The starting design is an 89-residue helical minibinder that lays its second helix against 6-carboxy-5,6,7,8-tetrahydropterin synthase from Robiginitomaculaceae. All structures and outcomes here come from computation, not from experiment.

Target sequence: MAAYLEIEKDFQFEAAHYFGHPDANDLFKHIHGHSFTGKVIVRGDAQSDKGWIRDLWKIETLVKEVVEPLDHSLLNNIEGLEQPALEQIAMWIFERLSLKLPGLICVEVGRPTCGERARYCVLPDSSVT

Starting binder: QEKRELRKIKKQAKSLQKSFKKLAKQYKRKSKKSSSSNKPEFRHASTYLRVLLLNLQYYLEEGDLKEAKRYLKEAKKYDKKLRKLLKRQ

Residues belong to the binder unless marked as the target's. Along helix 2, Arg43 forms a salt bridge with target Glu95, Thr47 and Val51 cover target Phe94, and Tyr48 rests on target Val122 and Pro124. Arg50, Leu54, Asn55 and Tyr58 follow the target from Ser98 to Gly103, where a helix gives way to a loop. Helix 3 meets the target's tail.

Would Arg50→Glu with Leu54→Ser tighten or loosen the grip on the target?

Result: Loosen it greatly, by prediction. In the starting design, Arg50 hydrogen-bonds to target Ser98, and Leu54 lies against target Lys100, Leu101 and Pro102. The mutant has no reliable placement. A negative charge near target Glu95 may be unwelcome, but the two mutations cannot be judged separately.

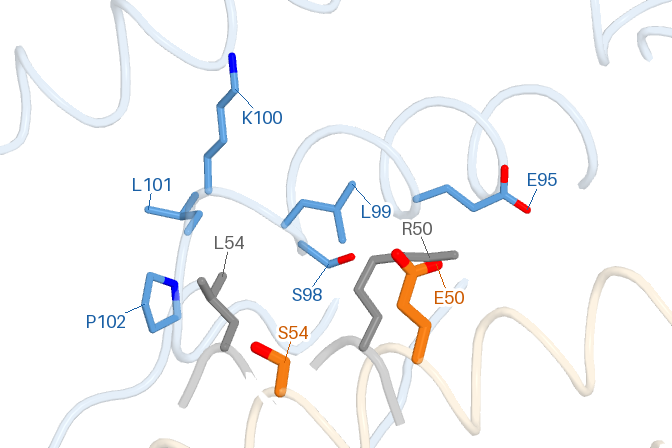
Arg50→Glu and Leu54→Ser near target Glu95, Ser98 and Pro102, with old side chains gray, new ones orange and target residues blue. Only one of the repeated predictions is pictured each time, with dashes for its possible hydrogen bonds; some don't hold up in repeat predictions, and the text doesn't count them.

Is binding enhanced by Asn55→Gln with Tyr71→Val?

Result: No, predicted binding is sharply diminished. Asn55 hydrogen-bonds to the backbone of target Gly103, while Tyr71 on helix 3 leans on target Val128. The mutant cannot be docked with confidence. A longer amide might misalign the bond, and valine might fall short of the tail.

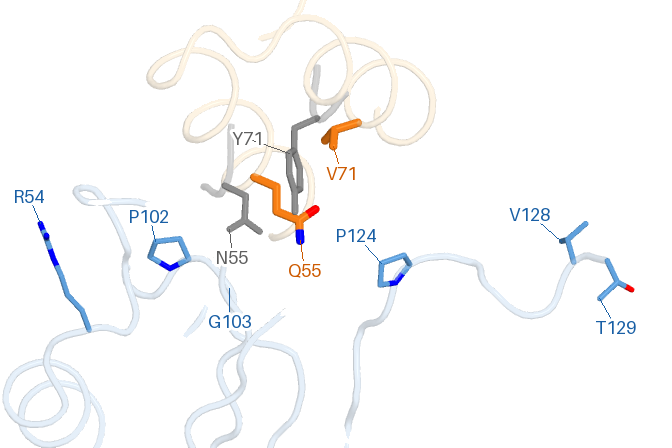
Asn55→Gln and Tyr71→Val near target Gly103 and Val128.

Is the mutant carrying Lys28→Ile and Arg50→His worth pursuing?

Result: No, it is predicted to bind far worse. Lys28 on helix 1 only grazes target Glu79, whereas Arg50 lies along target Ser98 and Leu99. Histidine may lack the necessary reach, though the mutant's uncertain position leaves the cause open.

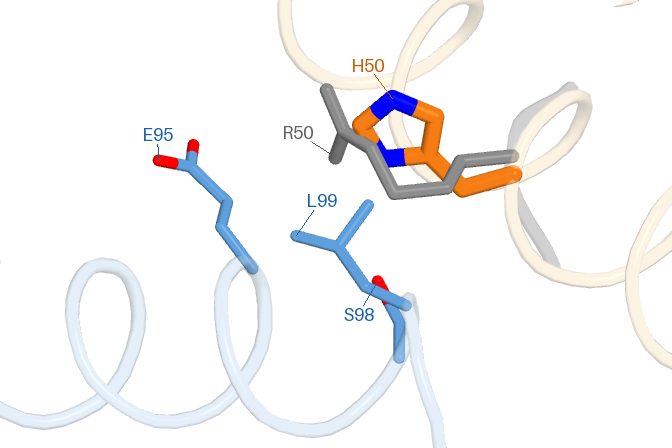
Arg50→His beside target Glu95, Ser98 and Leu99.

Is the combination of Leu54→Ser, Arg70→Lys and Tyr78→Phe affinity-enhancing, affinity-reducing or neutral?

Result: Affinity-enhancing, as modelled. Where leucine offered only packing, Ser54 hydrogen-bonds to the backbone of target Ser98 and fits against target Leu99 and Pro102. A small hydroxyl plausibly suits the exposed carbonyls at a helix end. Arg50 also gains a bond to the backbone of target Glu95.

On helix 3, Lys70 settles against target Thr129, which arginine only brushed, and position 78 stays out of steady contact. No mutation earns sole credit, and all three pass into the current lead.

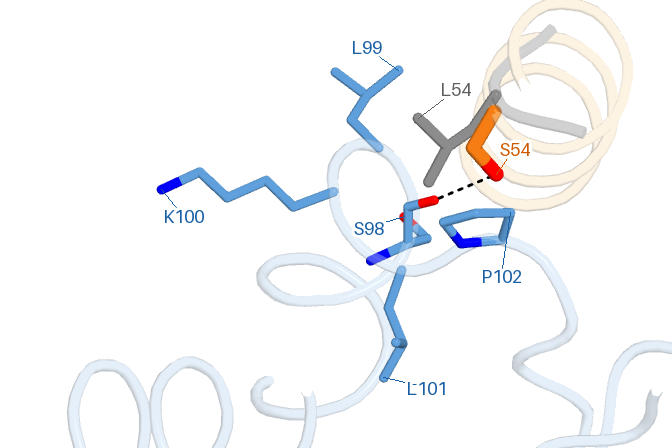
Leu54→Ser beside target Ser98, Leu99 and Pro102.

Would Leu53→Lys with Ser54→Gly compromise the binder's hold?

Result: Yes, the computed hold is much weaker. Lys53 still meets target Leu99 as leucine did, but Gly54 loses the backbone bond and most of serine's packing. Asn55 gains contact with target Pro102, while Arg50 stops resting on target Ser98 and Lys28 loses the salt bridge it makes with target Glu79 in the current lead. Glycine may also destabilize helix 2.

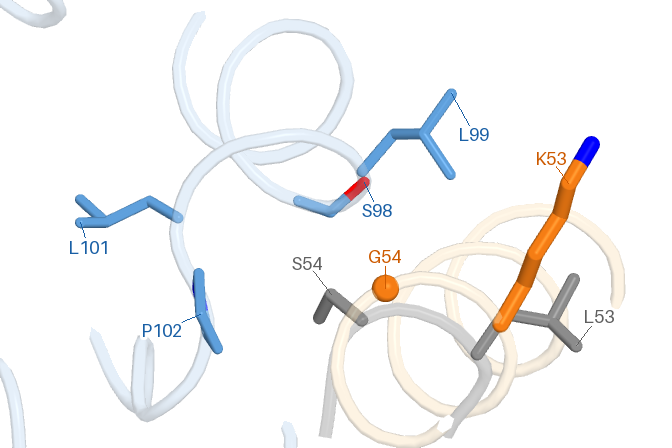
Leu53→Lys and Ser54→Gly near target Ser98, Leu99 and Pro102.

Are Ser37→Gly, Tyr48→Ala and Lys70→Arg together likely to hurt the interaction?

Result: Yes, severely, according to the prediction, and no dependable bound arrangement emerges. Ser37 sits in a loop without lasting target contact, and position 70, beside target Thr129, merely regains its original arginine. Suspicion therefore falls on losing Tyr48, which covers target Val122 and Pro124 and bonds to the backbone of target Asp125.

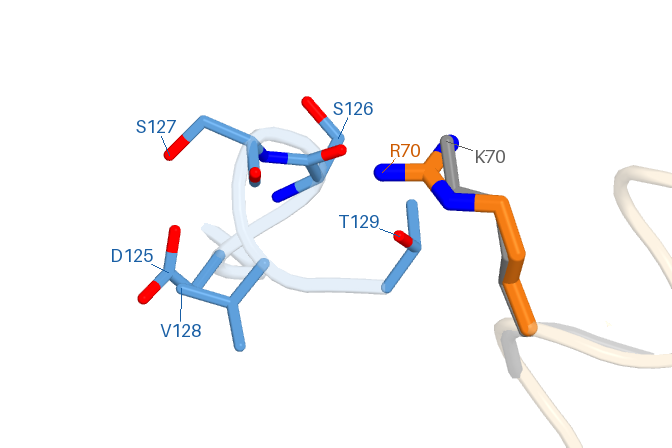
Lys70→Arg near target Val128 and Thr129, overlaid on the earlier design's pose.

Would Phe20→Leu, Lys28→Tyr and Glu74→Tyr tighten or loosen the grip?

Result: Neither, in the model, so the current lead stands. Position 28 trades its salt bridge to target Glu79 for a hydrogen bond. Position 74 on helix 3 goes from skimming target Asp125 to skimming target Thr129, position 20 stays off the interface, and Tyr48 picks up target Val128. These exchanges may roughly balance.

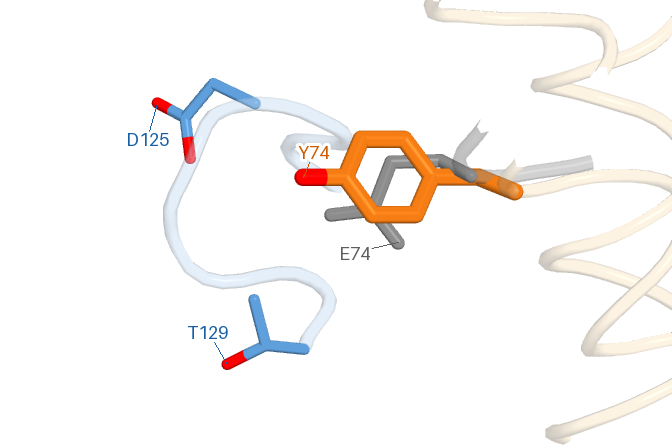
Glu74→Tyr near target Asp125 and Thr129.

Is binding enhanced by Lys28→Thr, Tyr48→Glu and Arg50→Tyr?

Result: No, it is expected to be greatly diminished. The mutant, whose placement is uncertain, gives up the lysine paired with target Glu79, the ring over target Val122 and the arginine bonded to the backbone of target Glu95. Glutamate probably suits the nonpolar patch poorly, although any of the three could contribute.

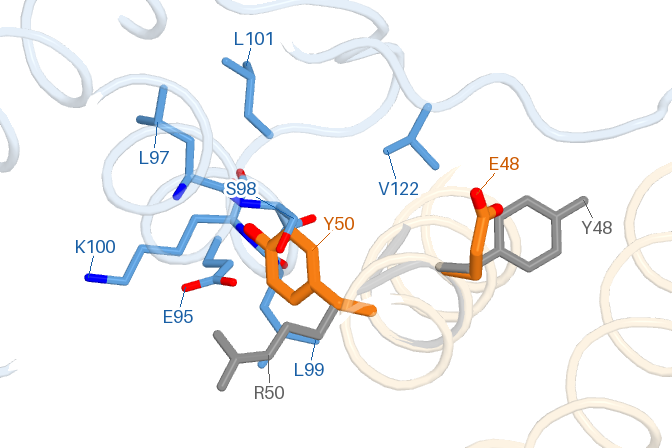
Tyr48→Glu and Arg50→Tyr near target Glu95, Ser98 and Val122, overlaid on the earlier design's pose.

Is the mutant with Arg43→Lys, Arg50→Met and Tyr58→Asn worth pursuing?

Result: No, its modelled binding is far worse, with no trustworthy docking. Arg43 engages both Gln88 and Glu95 of the target, which lysine may not manage despite keeping the charge. Methionine cannot reproduce the hydrogen bonding of Arg50, and asparagine lacks the ring that Tyr58 sets against target Arg54 and Pro102.

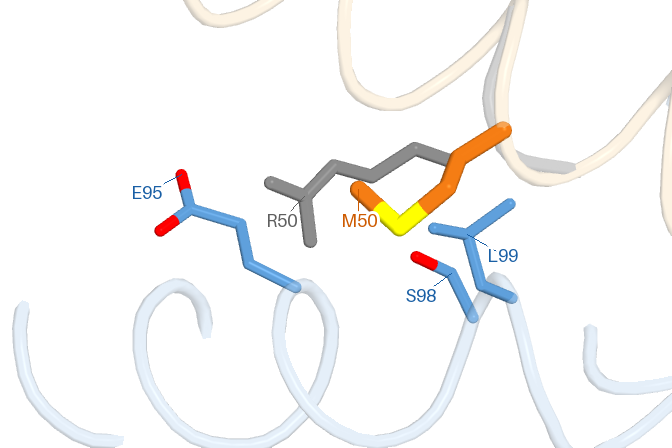
Arg50→Met near target Glu95, Ser98 and Leu99, overlaid on the earlier design's pose.

How would you classify Phe20→Tyr, Lys25→Ala and Lys87→Ala together: affinity-enhancing, affinity-reducing or neutral?

Result: Neutral, by prediction, and none is kept. Tyr20 on helix 1 just reaches target Leu99. Positions 25 on helix 1 and 87 on helix 3 have no stable target contact before or after, which likely explains the indifference.

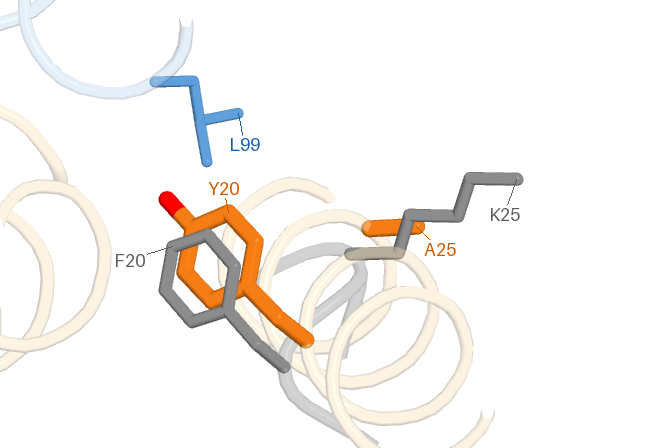
Phe20→Tyr and Lys25→Ala, shown with target Leu99.

Would Tyr27→Ala with Glu67→Leu compromise the hold?

Result: Unlikely; the predicted hold tightens, and both join the current lead. Position 27 on helix 1 stays clear of the target. On helix 3, Leu67 lightly brushes target Val128, where glutamate made no steady contact. A nonpolar neighbor may suit that valine, but so faint a contact hardly explains the gain.

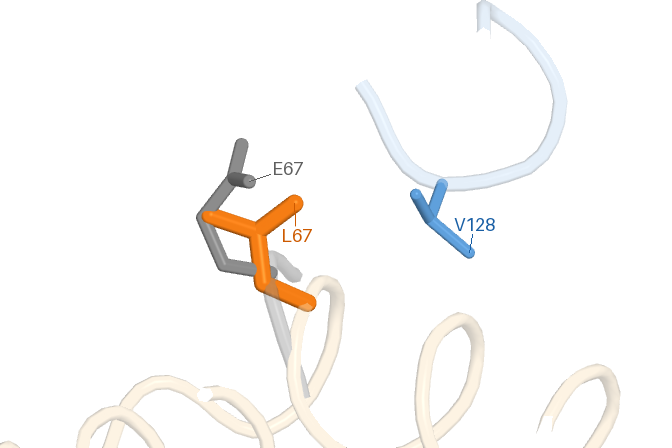
Glu67→Leu near target Val128.

Are Ser37→Lys, Thr47→Ala and Leu52→Asn likely to hurt the interaction?

Result: No, the computed interaction stays about the same, and the current lead is retained. Position 47 shifts from target Phe94 and Glu95 to target Tyr120, position 52 loses a glancing touch on target Val128, and position 37 remains uninvolved. Tyr48 and Arg50 lose their bonds to the target backbone, and Ser54 leaves target Pro102. The contacts do not show why these losses cost so little.

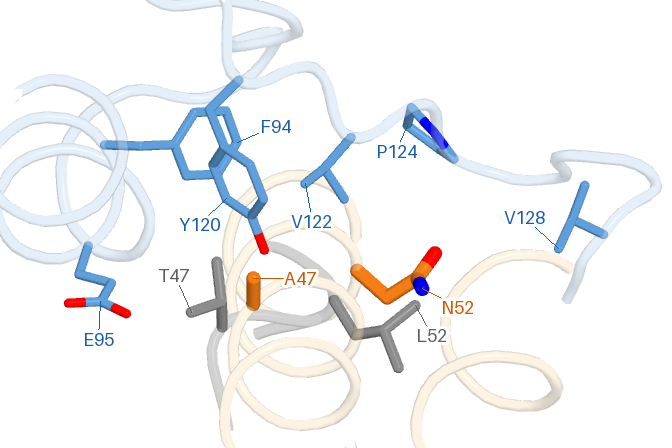
Thr47→Ala and Leu52→Asn near target Phe94, Tyr120 and Val128.

Would Thr47→Ala with Lys81→Ala tighten or loosen the grip?

Result: Loosen it considerably, in the model. Ala47 keeps target Phe94 but exchanges target Glu95 for Tyr120. Position 81 on helix 3 has no lasting contact either way, yet Lys70 loses its packing against target Val128 and Glu74 its bond to target Ser127. Since the previous mutant tolerates Ala47, the accompanying mutations seem to matter.

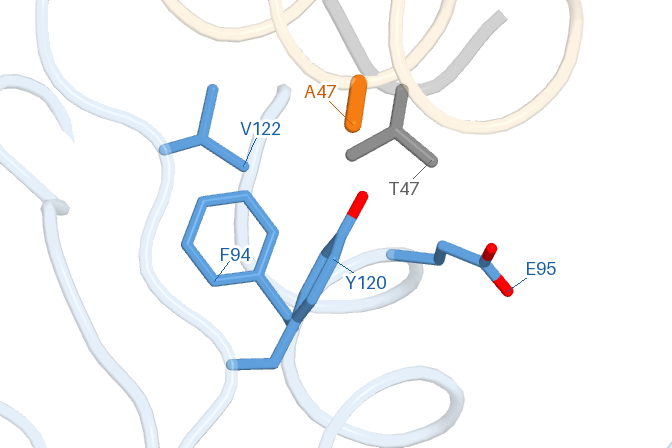
Thr47→Ala beside target Phe94, Glu95 and Tyr120.

Is binding enhanced by Arg43→Tyr, Glu62→Asn and Tyr71→Thr?

Result: No, predicted binding falls steeply, and the mutant finds no convincing position. Tyrosine cannot replace the salt bridge from Arg43 to target Glu95, and threonine offers target Val128 less surface than Tyr71. Both seem likelier causes than the loss of Glu62, which only skims target Lys50 in the current lead.

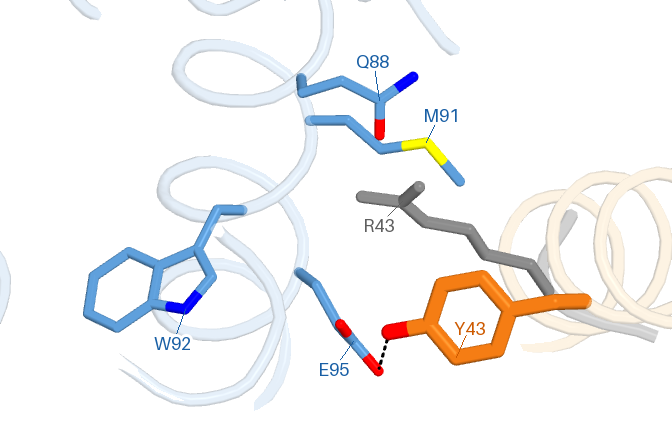
Arg43→Tyr beside target Gln88, Met91 and Glu95.

Is the mutant with Val51→Thr and Tyr58→Trp worth pursuing?

Result: Yes, it is predicted to bind better and becomes the current lead. Thr51 keeps valine's contact with target Phe94 but drops target Val122. Trp58 spans target Arg54 and Pro102, where tyrosine in the preceding lead met only the proline. The broader ring may cover these loops better, though neither mutation is tested alone.

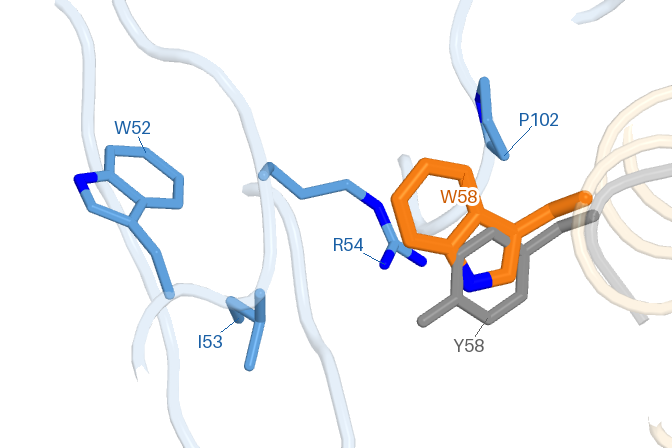
Tyr58→Trp beside target Arg54 and Pro102.

Is Arg43→Tyr with Tyr48→Trp affinity-enhancing, affinity-reducing or neutral?

Result: Strongly affinity-reducing, as computed, with no reliable placement. Position 43 again loses the charge that pairs with target Glu95. Tryptophan remains aromatic, but it may fit poorly against target Val122 or miss the bond Tyr48 makes to the backbone of target Asp125.

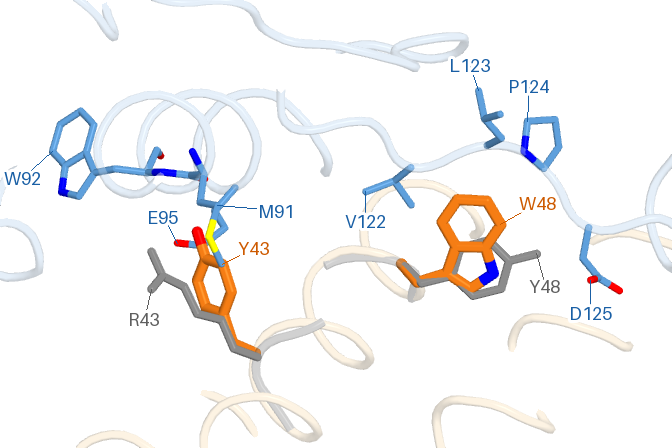
Arg43→Tyr and Tyr48→Trp near target Glu95, Val122 and Asp125, overlaid on the earlier design's pose.

The best design overall carries Tyr27→Ala, Val51→Thr, Leu54→Ser, Tyr58→Trp, Glu67→Leu, Arg70→Lys and Tyr78→Phe. It is predicted to bind far better than the start, through a confidently modelled interface.

Final binder: QEKRELRKIKKQAKSLQKSFKKLAKQAKRKSKKSSSSNKPEFRHASTYLRTLLSNLQWYLEEGDLKLAKKYLKEAKKFDKKLRKLLKRQ

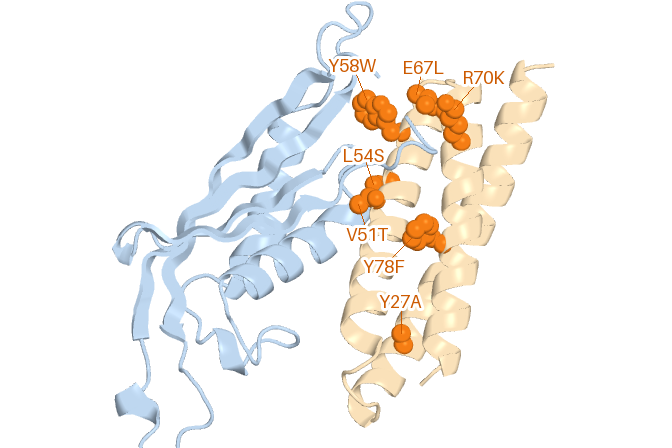
The final complex, with the target pale blue, the binder pale orange and side chains that differ from the start as orange spheres.

The predictions favor an interface carried by helix 2. They prefer arginine at 43 for target Gln88 and Glu95, tyrosine at 48 for target Val122 and the Asp125 backbone, and arginine at 50 along target Ser98 and Leu99. Compact side chains at 47 and 51 cover target Phe94, short polar ones at 54 and 55 bond to the target backbone, and a broad aromatic at 58 spans target Arg54 and Pro102. At the edges, Lys28 and Glu62 pair with target Glu79 and Lys50, while Lys70 and Tyr71 rest against target Val128.

The predictions argue against replacing Arg43, Tyr48, Arg50 or Tyr71, since every mutant that does so fares far worse. On thinner evidence, they also disfavor glycine at 54 and a longer amide at 55. Because the mutations all come in groups, each of these preferences remains an inference.